A histidine on a helix of the target, a DUF7281 domain-containing protein from Variovorax, lies where the binding loops of a nanobody converge. Beside it is a largely hydrophobic patch bordered by an arginine. All structures here are computed rather than measured, as is every verdict on whether a mutation helps, harms or leaves binding unchanged.

Target: MPYEVLLVCENLEPLLQLHEFTWLNEHVKGRPCMAIYRGGPRLFGTDAAARLLAHDDRPTLAFFDFDPKGLSMAASLPRREAVCLPPWPALREAVLAQKRTHLYTNSYQHSSAHLDAVDDASITLAWGRLRSLATGLNQEGFPR

Starting nanobody: EVQLVESGGGLVQAGGSLRLSCVASGIIVRIKSMAWYRQPPGNERDWVATIFKENTKYADSVKGRFTVSRDNAKNTLYLQMNSLEPEDTATYYCWDYFLQIWGQGTLVTVSS

That histidine, the target's His114, meets binder Ser33 in CDR1, Thr50 in CDR2 and Tyr97 in CDR3, numbered sequentially along the chain. Binder Phe98 covers the patch, formed by target Leu53, Met73, Ser76 and Leu77, and its backbone hydrogen-bonds to target Arg38. Each trial mutates the working design, the best nanobody so far, and is compared with it.

Trial 1 changes Thr50 to Gln and Phe98 to Glu, and is predicted to bind far worse. No reliable complex emerges. A carboxylate is probably costly to bury where the phenyl ring covered target Leu53 and Leu77, though the longer Gln50 may also crowd target His114.

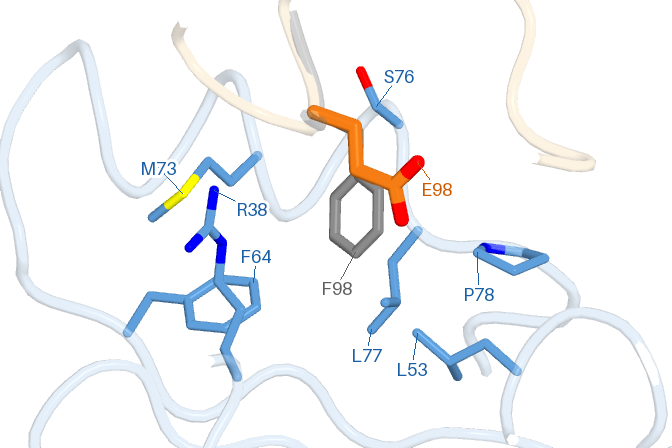
Phe98 to Glu near target Arg38, Leu53, Met73 and Leu77, with the old side chain gray, the new one orange and target residues blue. The close-ups each come from a single predicted structure, whose polar contacts are dashed; the discussion ignores those that don't recur across predictions.

Ile27 to Phe and Val29 to Ile, in trial 2, bring a predicted loss. The original CDR1 residues only graze the target around Ala50 and Ala54. Afterward Phe27 brushes target Arg51 and Ile29 has no lasting contact, so the added bulk finds nothing to settle against.

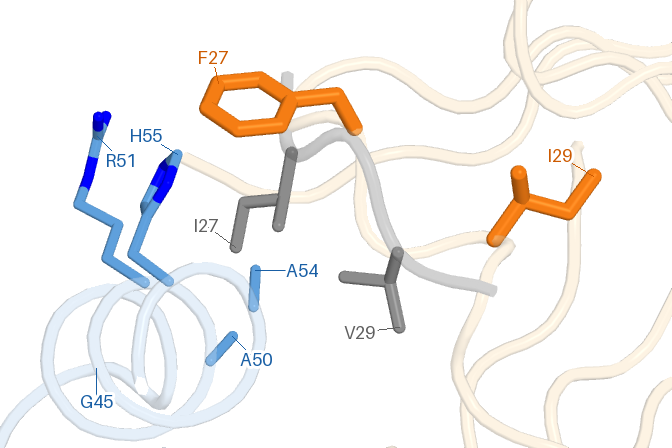
Ile27 to Phe and Val29 to Ile beside target Ala50, Arg51 and Ala54.

Trial 3 combines Thr50 to Phe, Tyr97 to His, Leu99 to Thr and Gln100 to Lys, and ranks far lower. The nanobody cannot be placed with confidence. Packing around target His114 may be disturbed, and Lys100 would put a positive charge where glutamine lay against target Lys69, but these effects cannot be separated.

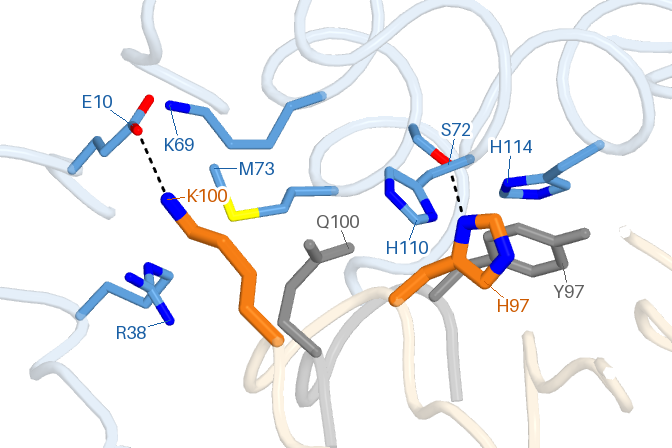
Tyr97 to His and Gln100 to Lys, with target Lys69, Met73 and His114.

With Lys53 to Thr and Phe98 to Trp, trial 4 is expected to give a weaker binder. Binder position 53 has no stable contact in either form. The indole reaches further, to target Val8 and Phe64, but leaves Ser76, and hydrogen bonds to target Ser76 and Ala117 disappear, along with the packing of binder Thr50. The larger ring may fit only by displacing the other loops.

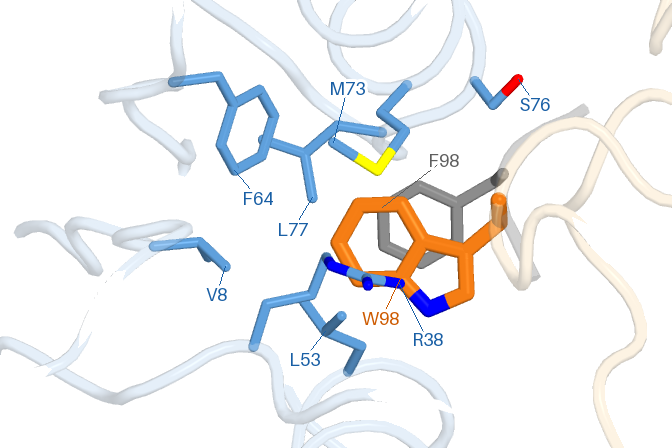
Phe98 to Trp among target Val8, Leu53, Phe64 and Met73.

Trial 5 pairs Ile27 to Phe with Gln100 to His, for a large predicted loss. Phe27 stays marginal. Gln100 lay against both Lys69 and Met73 of the target, whereas histidine keeps only Lys69, and binder Asn55 loses its hydrogen bond to the backbone of target Ala117. A flexible amide may follow those long side chains better than a rigid ring.

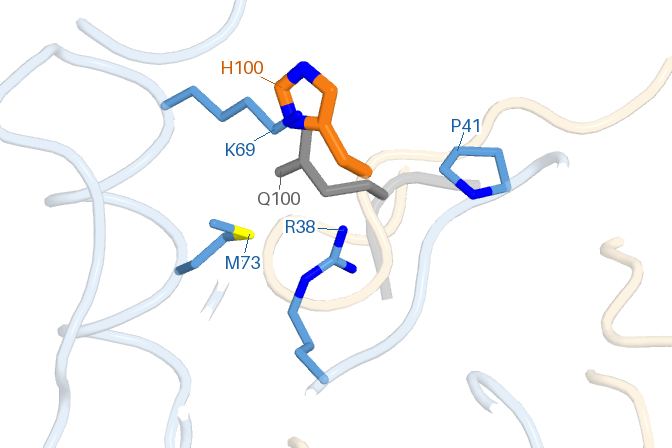
Gln100 to His beside target Lys69 and Met73.

In trial 6, Ile27 to His, Val29 to Leu, Lys53 to Phe and Lys57 to Arg together rank lower. Leu29 and Phe53 gain packing against target Ala50 and Pro78 respectively, while His27 hardly engages. Arg57 keeps target Ala117 but loses Asp116, and binder Ser33 lets go of target His114. New contacts at the rim apparently fail to repay losses nearer the center.

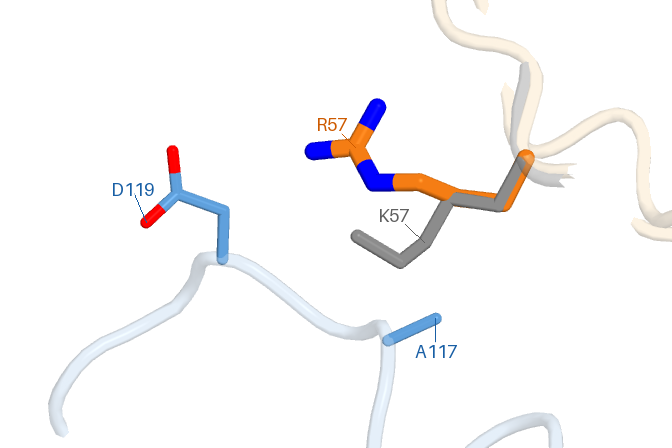
Lys57 to Arg near target Ala117 and Asp119, with the old binder laid onto the new pose.

Trial 7, Tyr97 to Phe with Phe98 to Trp, is predicted to bind worse. Phe97 retains target His114 and adds Ser72. Tryptophan again reaches target Phe64 while leaving Ser76, and the hydrogen bond from binder Asn55 again breaks. The repetition suggests that the indole is too large, although the missing hydroxyl at 97 may contribute.

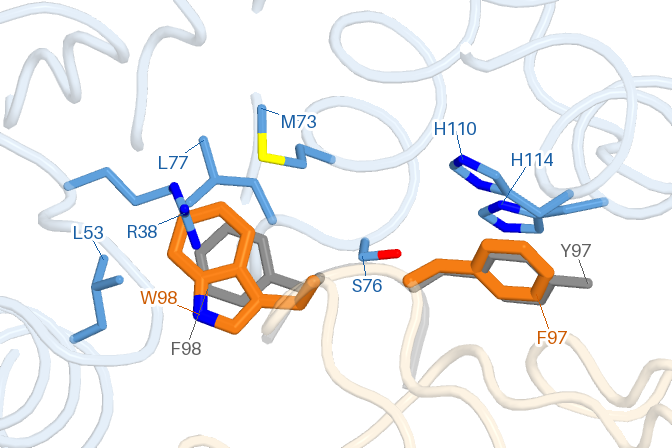
Phe98 to Trp and Tyr97 to Phe, with target Leu53, Met73, Ser76 and His114.

Tyr97 to Lys and Ile101 to Leu produce a large predicted loss in trial 8. There is no dependable model of the complex. Ile101 only skimmed target Pro41, so the likelier cause is the exchange of an aromatic ring against target His114 for a flexible, charged chain.

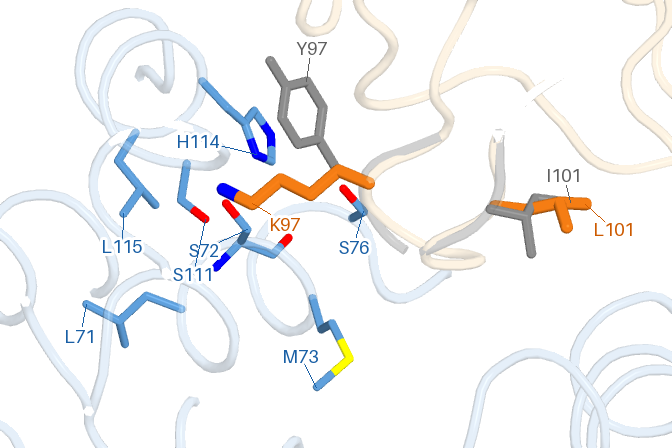
Tyr97 to Lys and Ile101 to Leu, laid onto the earlier pose near target Ser72, Met73 and His114.

Trial 9 changes Gly26 to Glu and Phe98 to Tyr, and is predicted to bind better. Where glycine made no stable contact, Glu26 forms a salt bridge with target Arg51. Tyr98 preserves the backbone hydrogen bond to target Arg38 and now packs against it too, keeping Leu53, Ser76 and Leu77 but not Met73. Charge pairing may help, as may a ring whose polar tip suits a partly polar patch. Both mutations enter the working design.

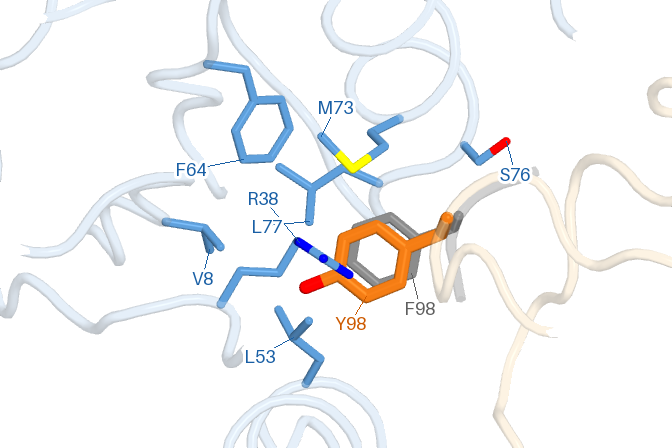
Phe98 to Tyr among target Arg38, Leu53, Ser76 and Leu77.

Phe52 to Leu, Asn55 to Lys, Lys57 to Val and Leu99 to Tyr give a predicted gain in trial 10. CDR2 gathers around target Ala117: Leu52 and Lys55 add packing there, Val57 maintains it, and position 55 keeps its hydrogen bond to the backbone. Aliphatic chains plausibly suit this small nonpolar residue. Tyr99 loses the backbone bond that leucine made to target Arg38, and the salt bridge of binder Glu26 also goes, so neither seems essential. All four mutations are carried forward.

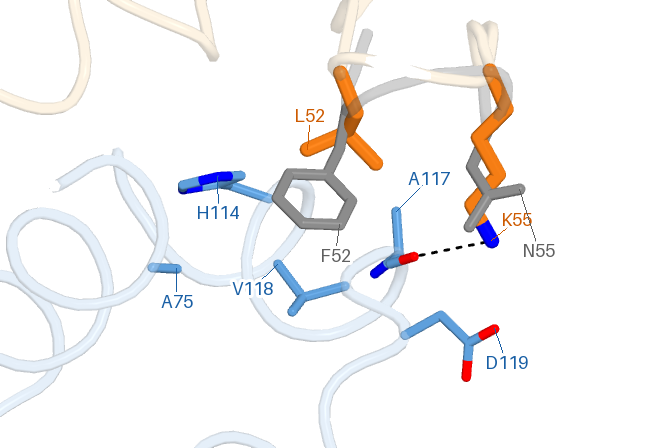
Phe52 to Leu and Asn55 to Lys around target Ala117, Val118 and Asp119.

Trial 11, Ile27 to Pro with Thr50 to Ser, ranks about the same. Position 27 shifts from target Asp47 and Arg51 to Ala50, while binder Ser50 and Ser33 both lose touch with target His114. Those contacts seem dispensable here, unless proline compensates. The working design is unchanged.

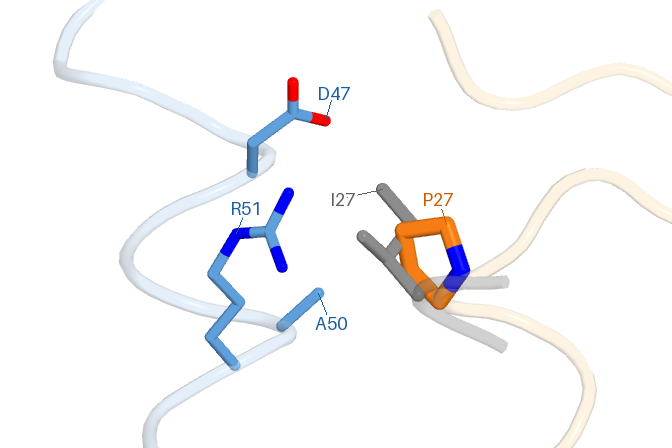
Ile27 to Pro beside target Asp47, Ala50 and Arg51.

After Arg30 to Asn and Tyr98 to Gln, the nanobody of trial 12 is expected to be a far weaker binder. It adopts a different pose, in which Gln98 holds none of the tyrosine's contacts. Position 30 has no steady partner before or after, which points to the missing ring on the hydrophobic patch as the probable cause.

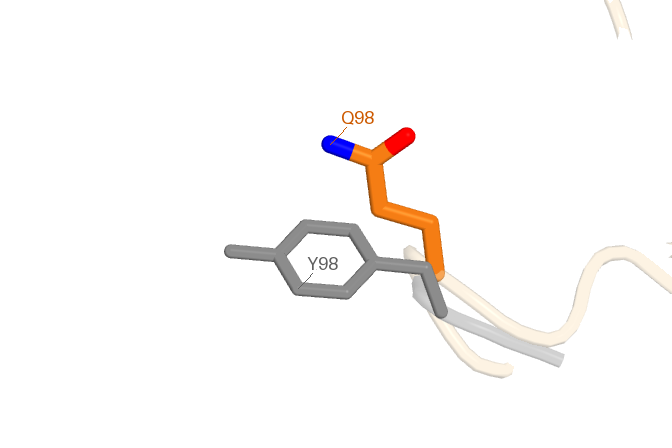
Tyr98 to Gln, with the old binder laid onto the new pose.

Trial 13 introduces Ser33 to Gly and Tyr97 to Phe, and ranks far lower. Phe97 still rests on target His114, but glycine gives up serine's hydrogen bond and packing there, and CDR2 loosens around target Ala117. Since trial 11 tolerated losing the same serine contacts, glycine's flexibility or the absent tyrosine hydroxyl may matter more.

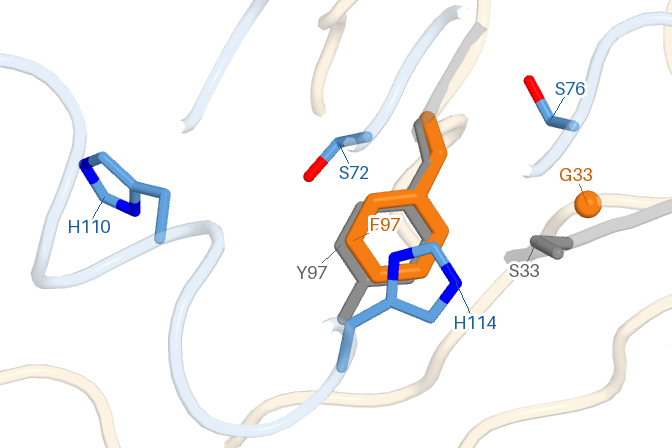
Tyr97 to Phe and Ser33 to Gly, with target Ser72, Ser76 and His114.

Trial 14 makes Trp95 to His and Ile101 to Leu, and ranks higher. Either residue at 95 only grazes target His110, and Leu101 gives up the packing on target Pro41. Binder Ser33 trades its hydrogen bond to target His114 for contact with Ser76. These contacts do not explain the predicted gain. Both mutations join the working design.

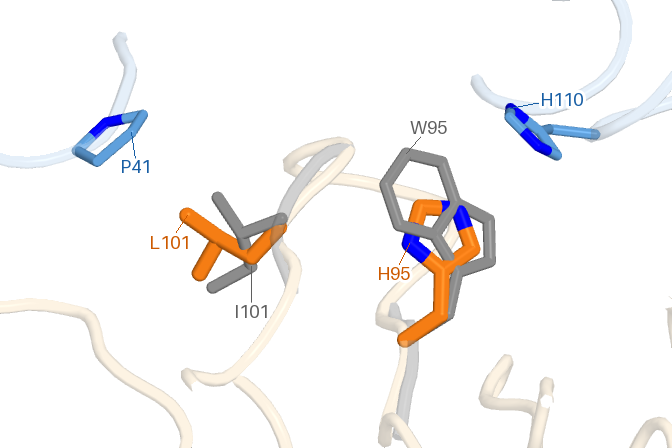
Ile101 to Leu and Trp95 to His, with target Pro41 and His110.

Ile31 to Val and Tyr97 to His, in trial 15, lead to a predicted loss. The shorter Val31 nearly withdraws from target Ser76. His97 stays against target His114 and adds a hydrogen bond to Ser72, while binder Ser33 regains its bond to target His114. Such bonds must compete with water, and may not offset the smaller packing surfaces.

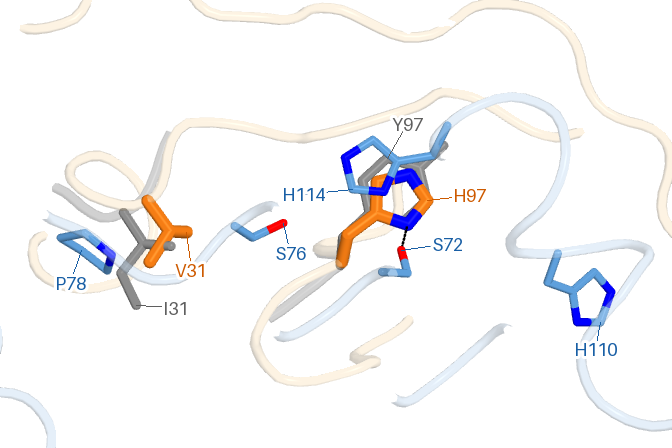
Tyr97 to His and Ile31 to Val near target Ser72, Ser76 and His114.

Trial 16 combines Ser33 to Thr, Thr50 to Arg, Leu52 to Tyr and Tyr99 to Gln, and is predicted to bind far worse. Thr33 and Arg50 touch target His114, and Gln99 adds a hydrogen bond to target Thr46. However, Tyr52 leaves target Ala117, and binder Arg30 and Lys55 lose their bonds to the target backbone. Bulk at 50 and 52 may pry CDR2 out of position.

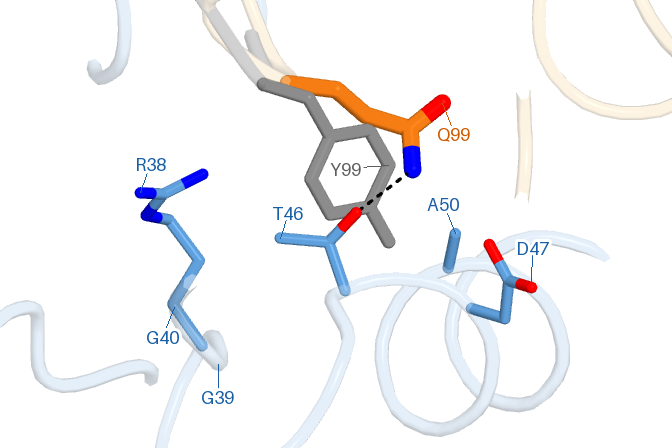
Tyr99 to Gln beside target Arg38, Thr46 and Asp47.

In trial 17, Arg30 to Tyr, Ser33 to Ala, Tyr97 to Lys and Tyr98 to Asp bring a large predicted loss. No credible pose is found. Arg30 had bonded to the backbone of target Ala54, and Ser33 had touched target Ser76, but replacing both central rings with charges is probably the greater disruption.

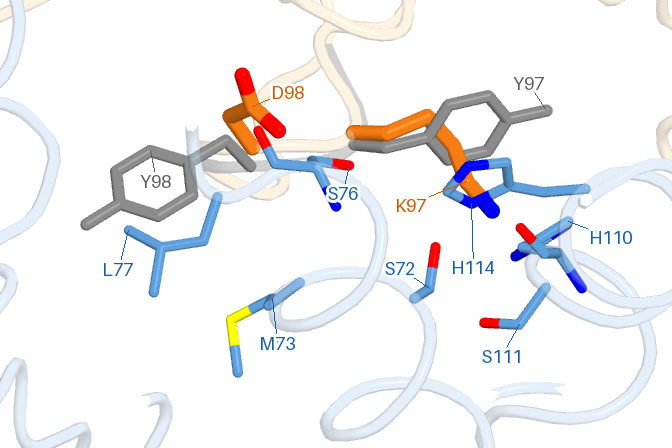
Tyr98 to Asp and Tyr97 to Lys, laid onto the earlier pose near target Met73, Leu77 and His114.

The best design overall is that of trial 14, which is predicted to bind far better than the start. It carries Gly26 to Glu, Phe52 to Leu, Asn55 to Lys, Lys57 to Val, Trp95 to His, Phe98 to Tyr, Leu99 to Tyr and Ile101 to Leu.

Final nanobody: EVQLVESGGGLVQAGGSLRLSCVASEIIVRIKSMAWYRQPPGNERDWVATILKEKTVYADSVKGRFTVSRDNAKNTLYLQMNSLEPEDTATYYCHDYYYQLWGQGTLVTVSS

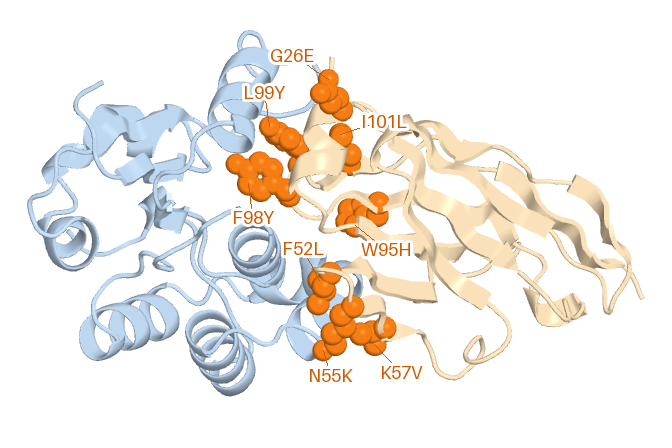
The final complex, with the target pale blue, the binder pale orange and side chains that differ from the start as orange spheres.

Because mutations always came in groups, the preferences of single positions are inferences. Above all, the predictions favor adjacent tyrosines in CDR3: Tyr97 against target His114, and Tyr98 over target Leu53, Ser76 and Leu77, its backbone bonded to Arg38. Phenylalanine is workable at 98. Nearby, they favor a neutral, flexible Gln100 against target Lys69 and Met73, serine at binder position 33, and a small threonine or serine at 50.

In CDR2, the favored arrangement sets aliphatic Leu52 and Val57 against target Ala117, with Lys55 bonding to that residue's backbone and forming a salt bridge with target Asp119. Framework Tyr37 and Trp102, never varied, rest on target His110. The predictions argue against charges at binder positions 97 and 98, tryptophan or glutamine at 98, large side chains at 50, and extra bulk at 27 and 29 on the rim of the interface.